Q: The target is a DUF4262 domain-containing protein from Georgenia, possibly a single domain of it.

Target sequence: MCWKCDGWSDEDIRKWFLDTIQAVGWAVCGVERGPNSPPFSYTVGLTRFHDHPELVMSGLDGPDAQPLLDELATHVREGHRYRAGDVITSFSSHRYQVLRVNNPRRLAMAQEIYGLRGARQVNGLQVVWSNHAGQWPWDPGWAEGRRTQELFGRPFPAAA

Starting minibinder: MRYYFLTSFELLFEGLNKKLSEENRKDFKEKLSEFIDFLRENKKASPDDVKAFNEKVFKELGFSDEAKALFRALIYVLAFERR

Computed backbone of the complex, before any changes:
Amino acid sequence: MCWKCDGWSDEDIRKWFLDTIQAVGWAVCGVERGPNSPPFSYTVGLTRFHDHPELVMSGLDGPDAQPLLDELATHVREGHRYRAGDVITSFSSHRYQVLRVNNPRRLAMAQEIYGLRGARQVNGLQVVWSNHAGQWPWDPGWAEGRRTQELFGRPFPAAA
Amino acid sequence: MRYYFLTSFELLFEGLNKKLSEENRKDFKEKLSEFIDFLRENKKASPDDVKAFNEKVFKELGFSDEAKALFRALIYVLAFERR
Repeated sequence: MCWKCDGWSDEDIRKWFLDTIQAVGWAVCGVERGPNSPPFSYTVGLTRFHDHPELVMSGLDGPDAQPLLDELATHVREGHRYRAGDVITSFSSHRYQVLRVNNPRRLAMAQEIYGLRGARQVNGLQVVWSNHAGQWPWDPGWAEGRRTQELFGRPFPAAA
Repeated sequence: MRYYFLTSFELLFEGLNKKLSEENRKDFKEKLSEFIDFLRENKKASPDDVKAFNEKVFKELGFSDEAKALFRALIYVLAFERR
């Protein structure tokens, strides 16, 4: 699809994104796979509307990550507060761990809209997903096809 | 394109549906159908088409500012995800 061929500018797309954030309280920004980086996606808006870090998922294409991010963001809108170290199992059969994002500048769109010029402190929490065998990316035997899950923060010491 | 934006039609639709009166819920759904028919006939919508459609709807239906933002976002989703 070529929206510029249809007469849509970058500013039009940005306005649509901003309208969505205003209407819902967040929208999802996806970052495509690069030569040396897996894809990642994150919310933009939780900082502004819920005083909550943006939520990040890595290693999934945007359409796969979006439903998960939307579900977690909906819980935040309903009053839930996620923190680094949380383990999440209650909304699906998969397991998730929450890490603090060490470099929130990686969330470039959230920084551009809310963080620049000191307007707001934009932070992030990565929601790390386990593979089908219940392993985490930092486990020695981690495998999930050819997928790579980039860690945006330090994993907590294993709950042994 | 290195980055892209995603939103849920379902989140926007349910949010708008909840904010409108029962009469406006019927009317807004008819307006969505009207835009879908426009897309079927024209295959696409330009930014001017979207702006004109939204202005027409807002003149006919009394939406709050929040409902207007939801409606605009819904129409954009249809225009961008139509193909």

How does this design sit?

A: Its opening strand pairs with a target strand, binder Tyr4 and Leu6 making backbone hydrogen bonds to target Gly30 and Val28. Its first helix meets target Val24 and Trp26, and its fourth lies across target Trp8 and Trp16. Every structure and binding outcome here is computed, not measured.

Q: Binder Leu11, in the first helix, rests against target Trp26 and Asp70, while Ala79, in the fourth, has no steady contact. Would alanine in place of Leu11 and isoleucine in place of Ala79 make the binder better?

A: Probably not; it looks far worse. The prediction finds no reliable pose, so there are no new contacts to read. Lost hydrophobic bulk near target Trp26 may matter, but this design cannot separate the mutations. The start remains the working design.

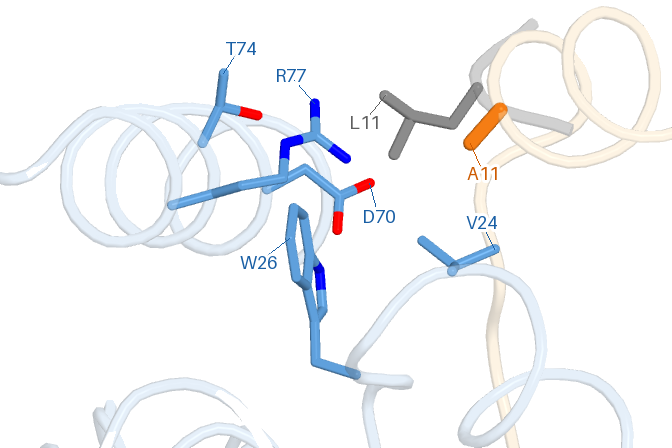
Alanine in place of Leu11 near target Val24, Trp26 and Asp70, with the old side chain gray, the new one orange and target residues blue. In every panel, a dashed line is a polar contact in that particular model; the description keeps to bonds found in a majority of the models.

Q: Binder Arg2, in the opening loop, shares a backbone hydrogen bond with target Glu32, and Leu70, in the fourth helix, touches target Ala23. With histidine in place of Arg2 and tyrosine in place of Leu70, do we lose affinity?

A: No, we gain predicted affinity. His2 keeps the bond and also leans on Glu32, while Tyr70 keeps the Ala23 contact and hydrogen-bonds to its backbone. Either addition could help. Both mutations enter the working design.

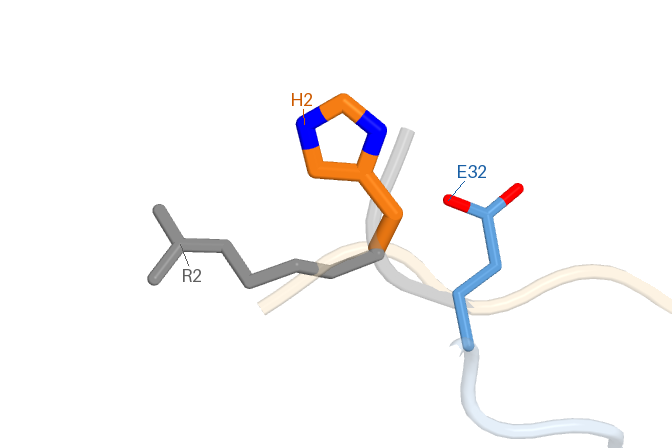
Histidine in place of Arg2, beside target Glu32.

Q: In the binder's fourth helix, Tyr76 contacts target Trp8 and Trp16, and Phe80 contacts both, plus Met1, Trp3 and Ile13. Could glutamine in place of Tyr76 and threonine in place of Phe80 give a tighter hold?

A: No, the modelled hold is looser. Gln76 still reaches both tryptophans, but Thr80 retains only target Trp3. Smaller polar side chains probably cover this hydrophobic patch less well than aromatic rings. Neither is kept.

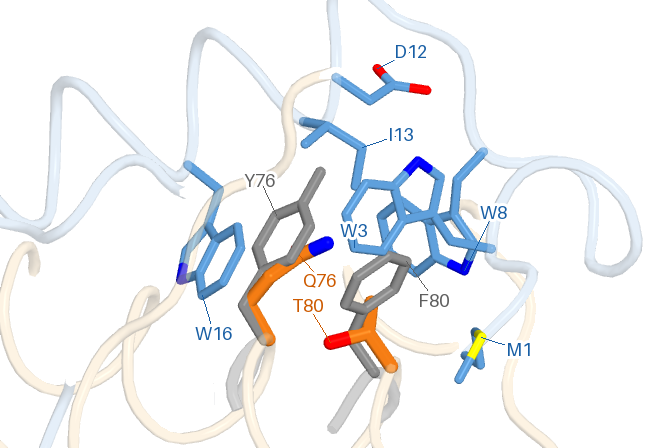
Glutamine in place of Tyr76 and threonine in place of Phe80, with target Trp3, Trp8, Ile13 and Trp16.

Q: Binder Met1 grazes target Val31. Thr7, just past the strand, touches target Trp16 and Thr20 and bonds through its backbone to Gln66. Do asparagine in place of Met1 and alanine in place of Thr7 improve complementarity?

A: Yes, predicted binding improves. Asn1 settles against target Val31 and hydrogen-bonds to Ser37, while Ala7 preserves the threonine's contacts. The amide may suit that loop, though credit belongs to the pair. Both join the working design.

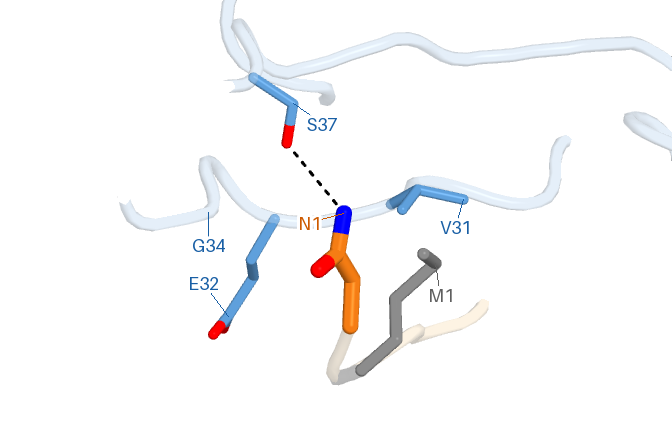
Asparagine in place of Met1, near target Val31 and Ser37.

Q: Binder Tyr76 lies against target Trp8 and Trp16, and Glu81, in the tail, has no lasting contact. Up, down or flat: binding with alanine in place of Tyr76 and leucine in place of Glu81?

A: Down, in the prediction. Ala76 reaches only Trp16, and Leu81 finds no partner. Binder Arg72 loses its salt bridge to target Asp19, although Arg83 gains one to target Asp6. Removing the ring is a plausible cause, but not an isolated one. The pair is dropped.

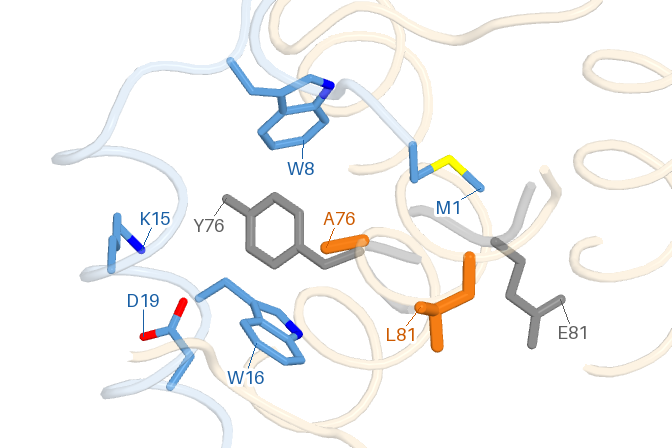
Alanine in place of Tyr76 and leucine in place of Glu81, with target Met1, Trp8 and Trp16.

Q: Binder Leu12, in the first helix, touches target Val24. How would tyrosine in place of Leu12, again with leucine in place of the unengaged Glu81, change engagement?

A: It greatly weakens predicted engagement. Tyr12 adds target Thr20, and Leu81 brushes target Met1, but binder Val77 leaves target Trp16 and the Arg72 salt bridge goes. The larger ring may push the fourth helix aside, though Leu81 could contribute. The working design stands.

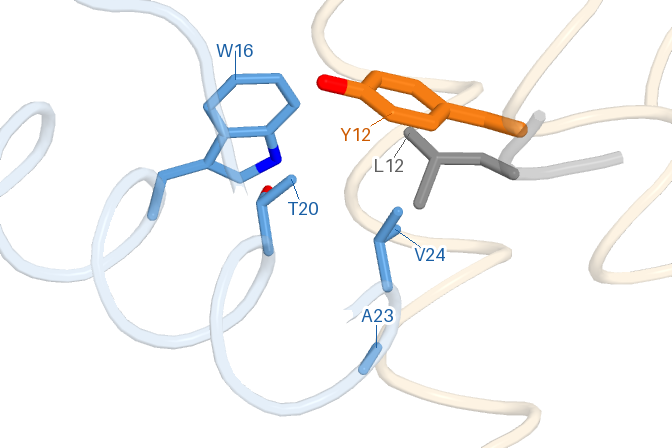
Tyrosine in place of Leu12, near target Thr20 and Val24.

Q: Binder Leu11 now contacts target Val24, Trp26 and Asp70. Would alanine in place of Leu11, alone, make the binder better?

A: Probably not; it looks far worse. Ala11 has no steady contact, and distant binder Asn1 loses target Val31 and Ser37. This isolates the mutation and suggests that leucine anchors the binder in a hydrophobic site a methyl group cannot fill. Leu11 stays.

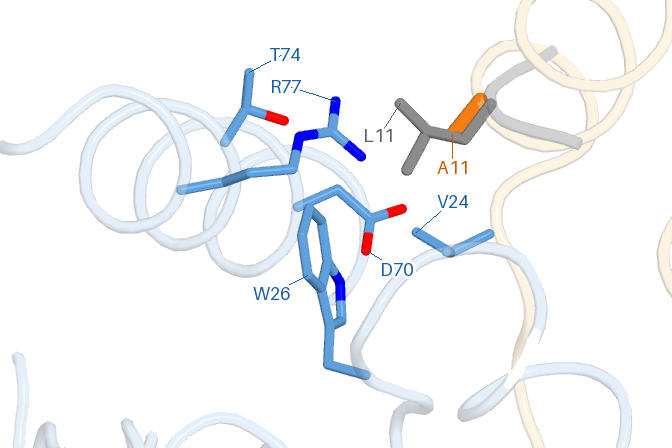
Alanine in place of Leu11, with target Val24, Trp26 and Asp70.

Q: Tyr3, on the binder's strand, lies against target Cys29 and Met109. With isoleucine in place of Tyr3, do we lose affinity?

A: No, predicted affinity is about the same. Ile3 only skims those residues and target Gly30 and Val31, so close contact from the ring seems dispensable in this design. With no gain, Tyr3 stays.

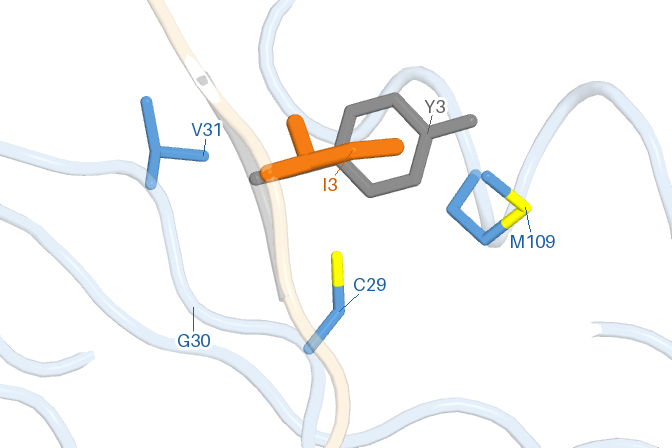
Isoleucine in place of Tyr3, near target Cys29 and Met109.

Q: Besides its strand pairing, binder Tyr4 touches target Gly30, Glu32 and Gly62 and bonds to the Gly62 backbone. Leu11 meets target Val24, Trp26 and Asp70. Could arginine in place of Tyr4 and methionine in place of Leu11 tighten the hold?

A: No, a looser hold is expected. Arg4 keeps the pairing and Glu32 but loses Gly62, Met11 loses Val24, and binder Ala7 leaves target Trp16 and Thr20. Flexible methionine may fill the site less snugly, but the mutations are not separated. Neither is kept.

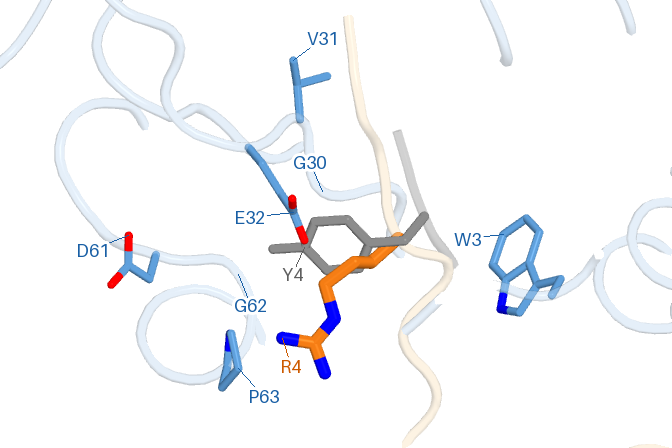
Arginine in place of Tyr4, near target Gly30, Glu32 and Gly62.

Q: Binder Asn1 engages target Val31 and Ser37, and Tyr4 spans target Gly30, Glu32 and Gly62. Do tryptophan in place of Asn1 and threonine in place of Tyr4 improve complementarity?

A: No, computed binding worsens. Trp1 meets only target Gly34, Thr4 keeps only its backbone pairing, and binder Leu11 slips off target Trp26. The combined losses may unsettle the pose. The working design is unchanged.

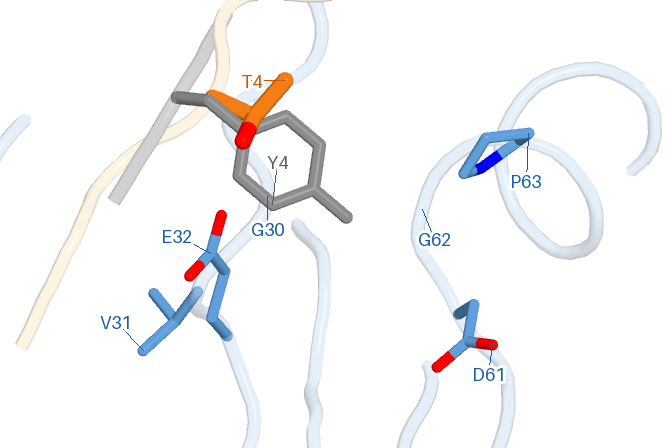
Threonine in place of Tyr4, with target Gly30, Glu32 and Gly62.

Q: Binder Tyr4 pairs with target Gly30, while Ala69, in the fourth helix, lightly touches target Asp19 and Ala23. Up, down or flat with proline in place of Tyr4 and isoleucine in place of Ala69?

A: Down, as modelled. Ile69 contacts target Asp19 and Gln22, but Pro4 loses the pairing, and binder His2 loses its bond to target Glu32. Proline has no backbone NH to donate, which probably frays the strand. Both are dropped.

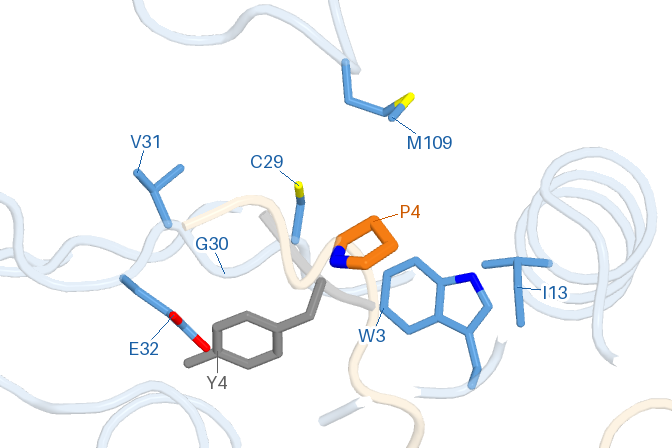
Proline in place of Tyr4, near target Cys29, Gly30 and Glu32.

Q: Phe5, on the binder's strand, contacts target Ile13, Trp16, Phe17, Cys29 and Met109. How would proline in place of Phe5 change engagement?

A: It strengthens predicted engagement. Pro5 keeps Ile13, Trp16 and Phe17, while binder Tyr3 gains contact and a backbone hydrogen bond with target Trp3. Position 5 makes no backbone bond to the target, so a compact, rigid ring may fit without breaking the pairing. Pro5 enters the working design.

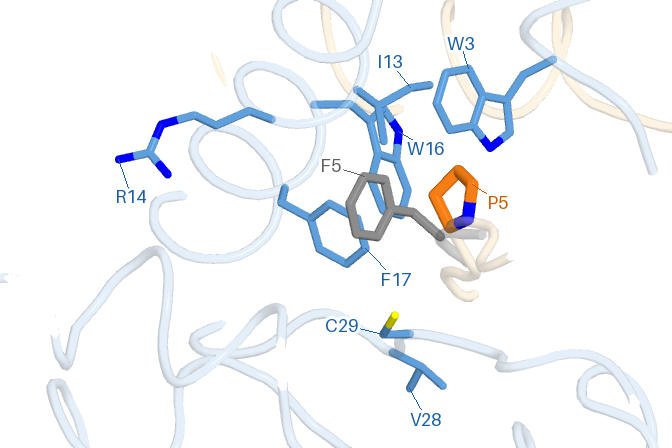
Proline in place of Phe5, with target Ile13, Trp16 and Phe17.

Q: Binder Tyr3 now engages target Trp3, Cys29 and Met109, and Ala7 meets target Trp16 and Gln66. Would methionine in place of Tyr3 and valine in place of Ala7 make the binder better?

A: Probably not; it looks worse. Met3 loses target Trp3, and Val7 gains target Thr20 but loses its backbone bond to Gln66. Either lost hydrogen bond could be responsible. Neither mutation is kept.

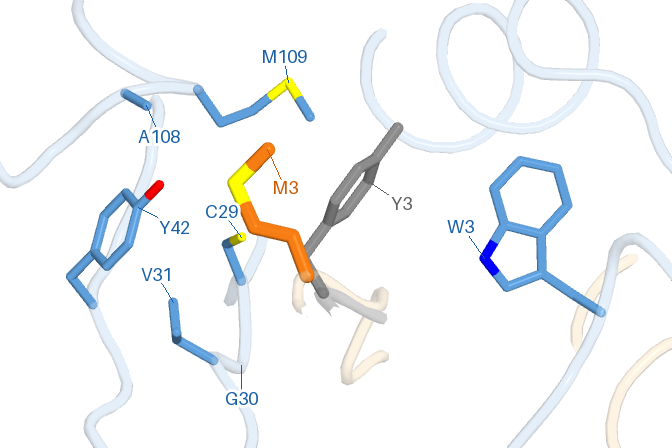
Methionine in place of Tyr3, near target Trp3, Cys29 and Met109.

Q: Binder Asn1 now only skims target Val31, Glu32, Gly34 and Ser37, while Tyr3 retains target Trp3, Cys29 and Met109. With valine in place of Asn1 and serine in place of Tyr3, do we lose affinity?

A: Yes, predicted affinity falls. Val1 merely grazes Val31, and Ser3 keeps only the backbone bond to Trp3. Serine may be too small and polar here, though valine's share is unknown. The working design stands.

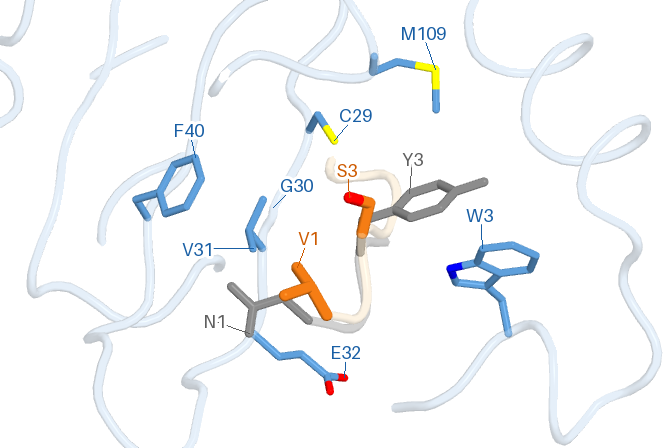
Serine in place of Tyr3 and valine in place of Asn1, with target Trp3, Val31 and Met109.

Q: Binder Tyr4 touches target Met1, Gly30, Glu32 and Gly62, bonding to both glycines. Could arginine in place of Tyr4, alone, give a tighter hold?

A: No, the predicted hold stays similar, and Tyr4 remains. Arg4 keeps target Met1 and the Gly30 pairing, suggesting that the backbone matters more than the ring. That casts suspicion on Met11 in the earlier pair, although the surrounding design has since changed.

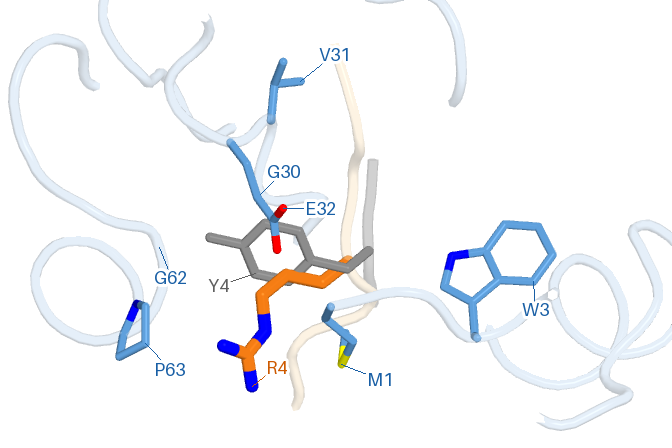
Arginine in place of Tyr4, with target Met1, Gly30 and Glu32.

Q: Which design is best overall?

A: The working design, carrying Asn1, His2, Pro5, Ala7 and Tyr70. It has a confident modelled interface and is predicted to bind far better than the start.

Final sequence: NHYYPLASFELLFEGLNKKLSEENRKDFKEKLSEFIDFLRENKKASPDDVKAFNEKVFKELGFSDEAKAYFRALIYVLAFERR

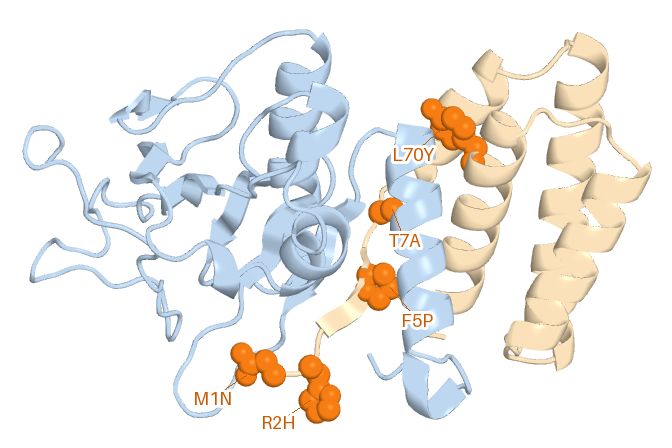
The final complex, with the target pale blue, the binder pale orange and side chains that differ from the start as orange spheres.

Q: What does this target want from a binder?

A: The predictions favor backbone pairing from binder positions 2, 4 and 6 to target Glu32, Gly30 and Val28. Position 4 accepts tyrosine or arginine, position 3 appears to suit a sizeable hydrophobic side chain, and position 5 favors proline over phenylalanine. Leucine at 11, against target Trp26, is the clearest side-chain requirement.

Evidence from paired mutations is less certain, but favors leucine at 12, aromatic rings at 76 and 80 over the target's tryptophans, and the combinations His2 with Tyr70 and Asn1 with Ala7. The predictions argue against alanine at 11 and, more tentatively, proline at 4, a bulky ring at 12, and small or polar side chains at 76 and 80.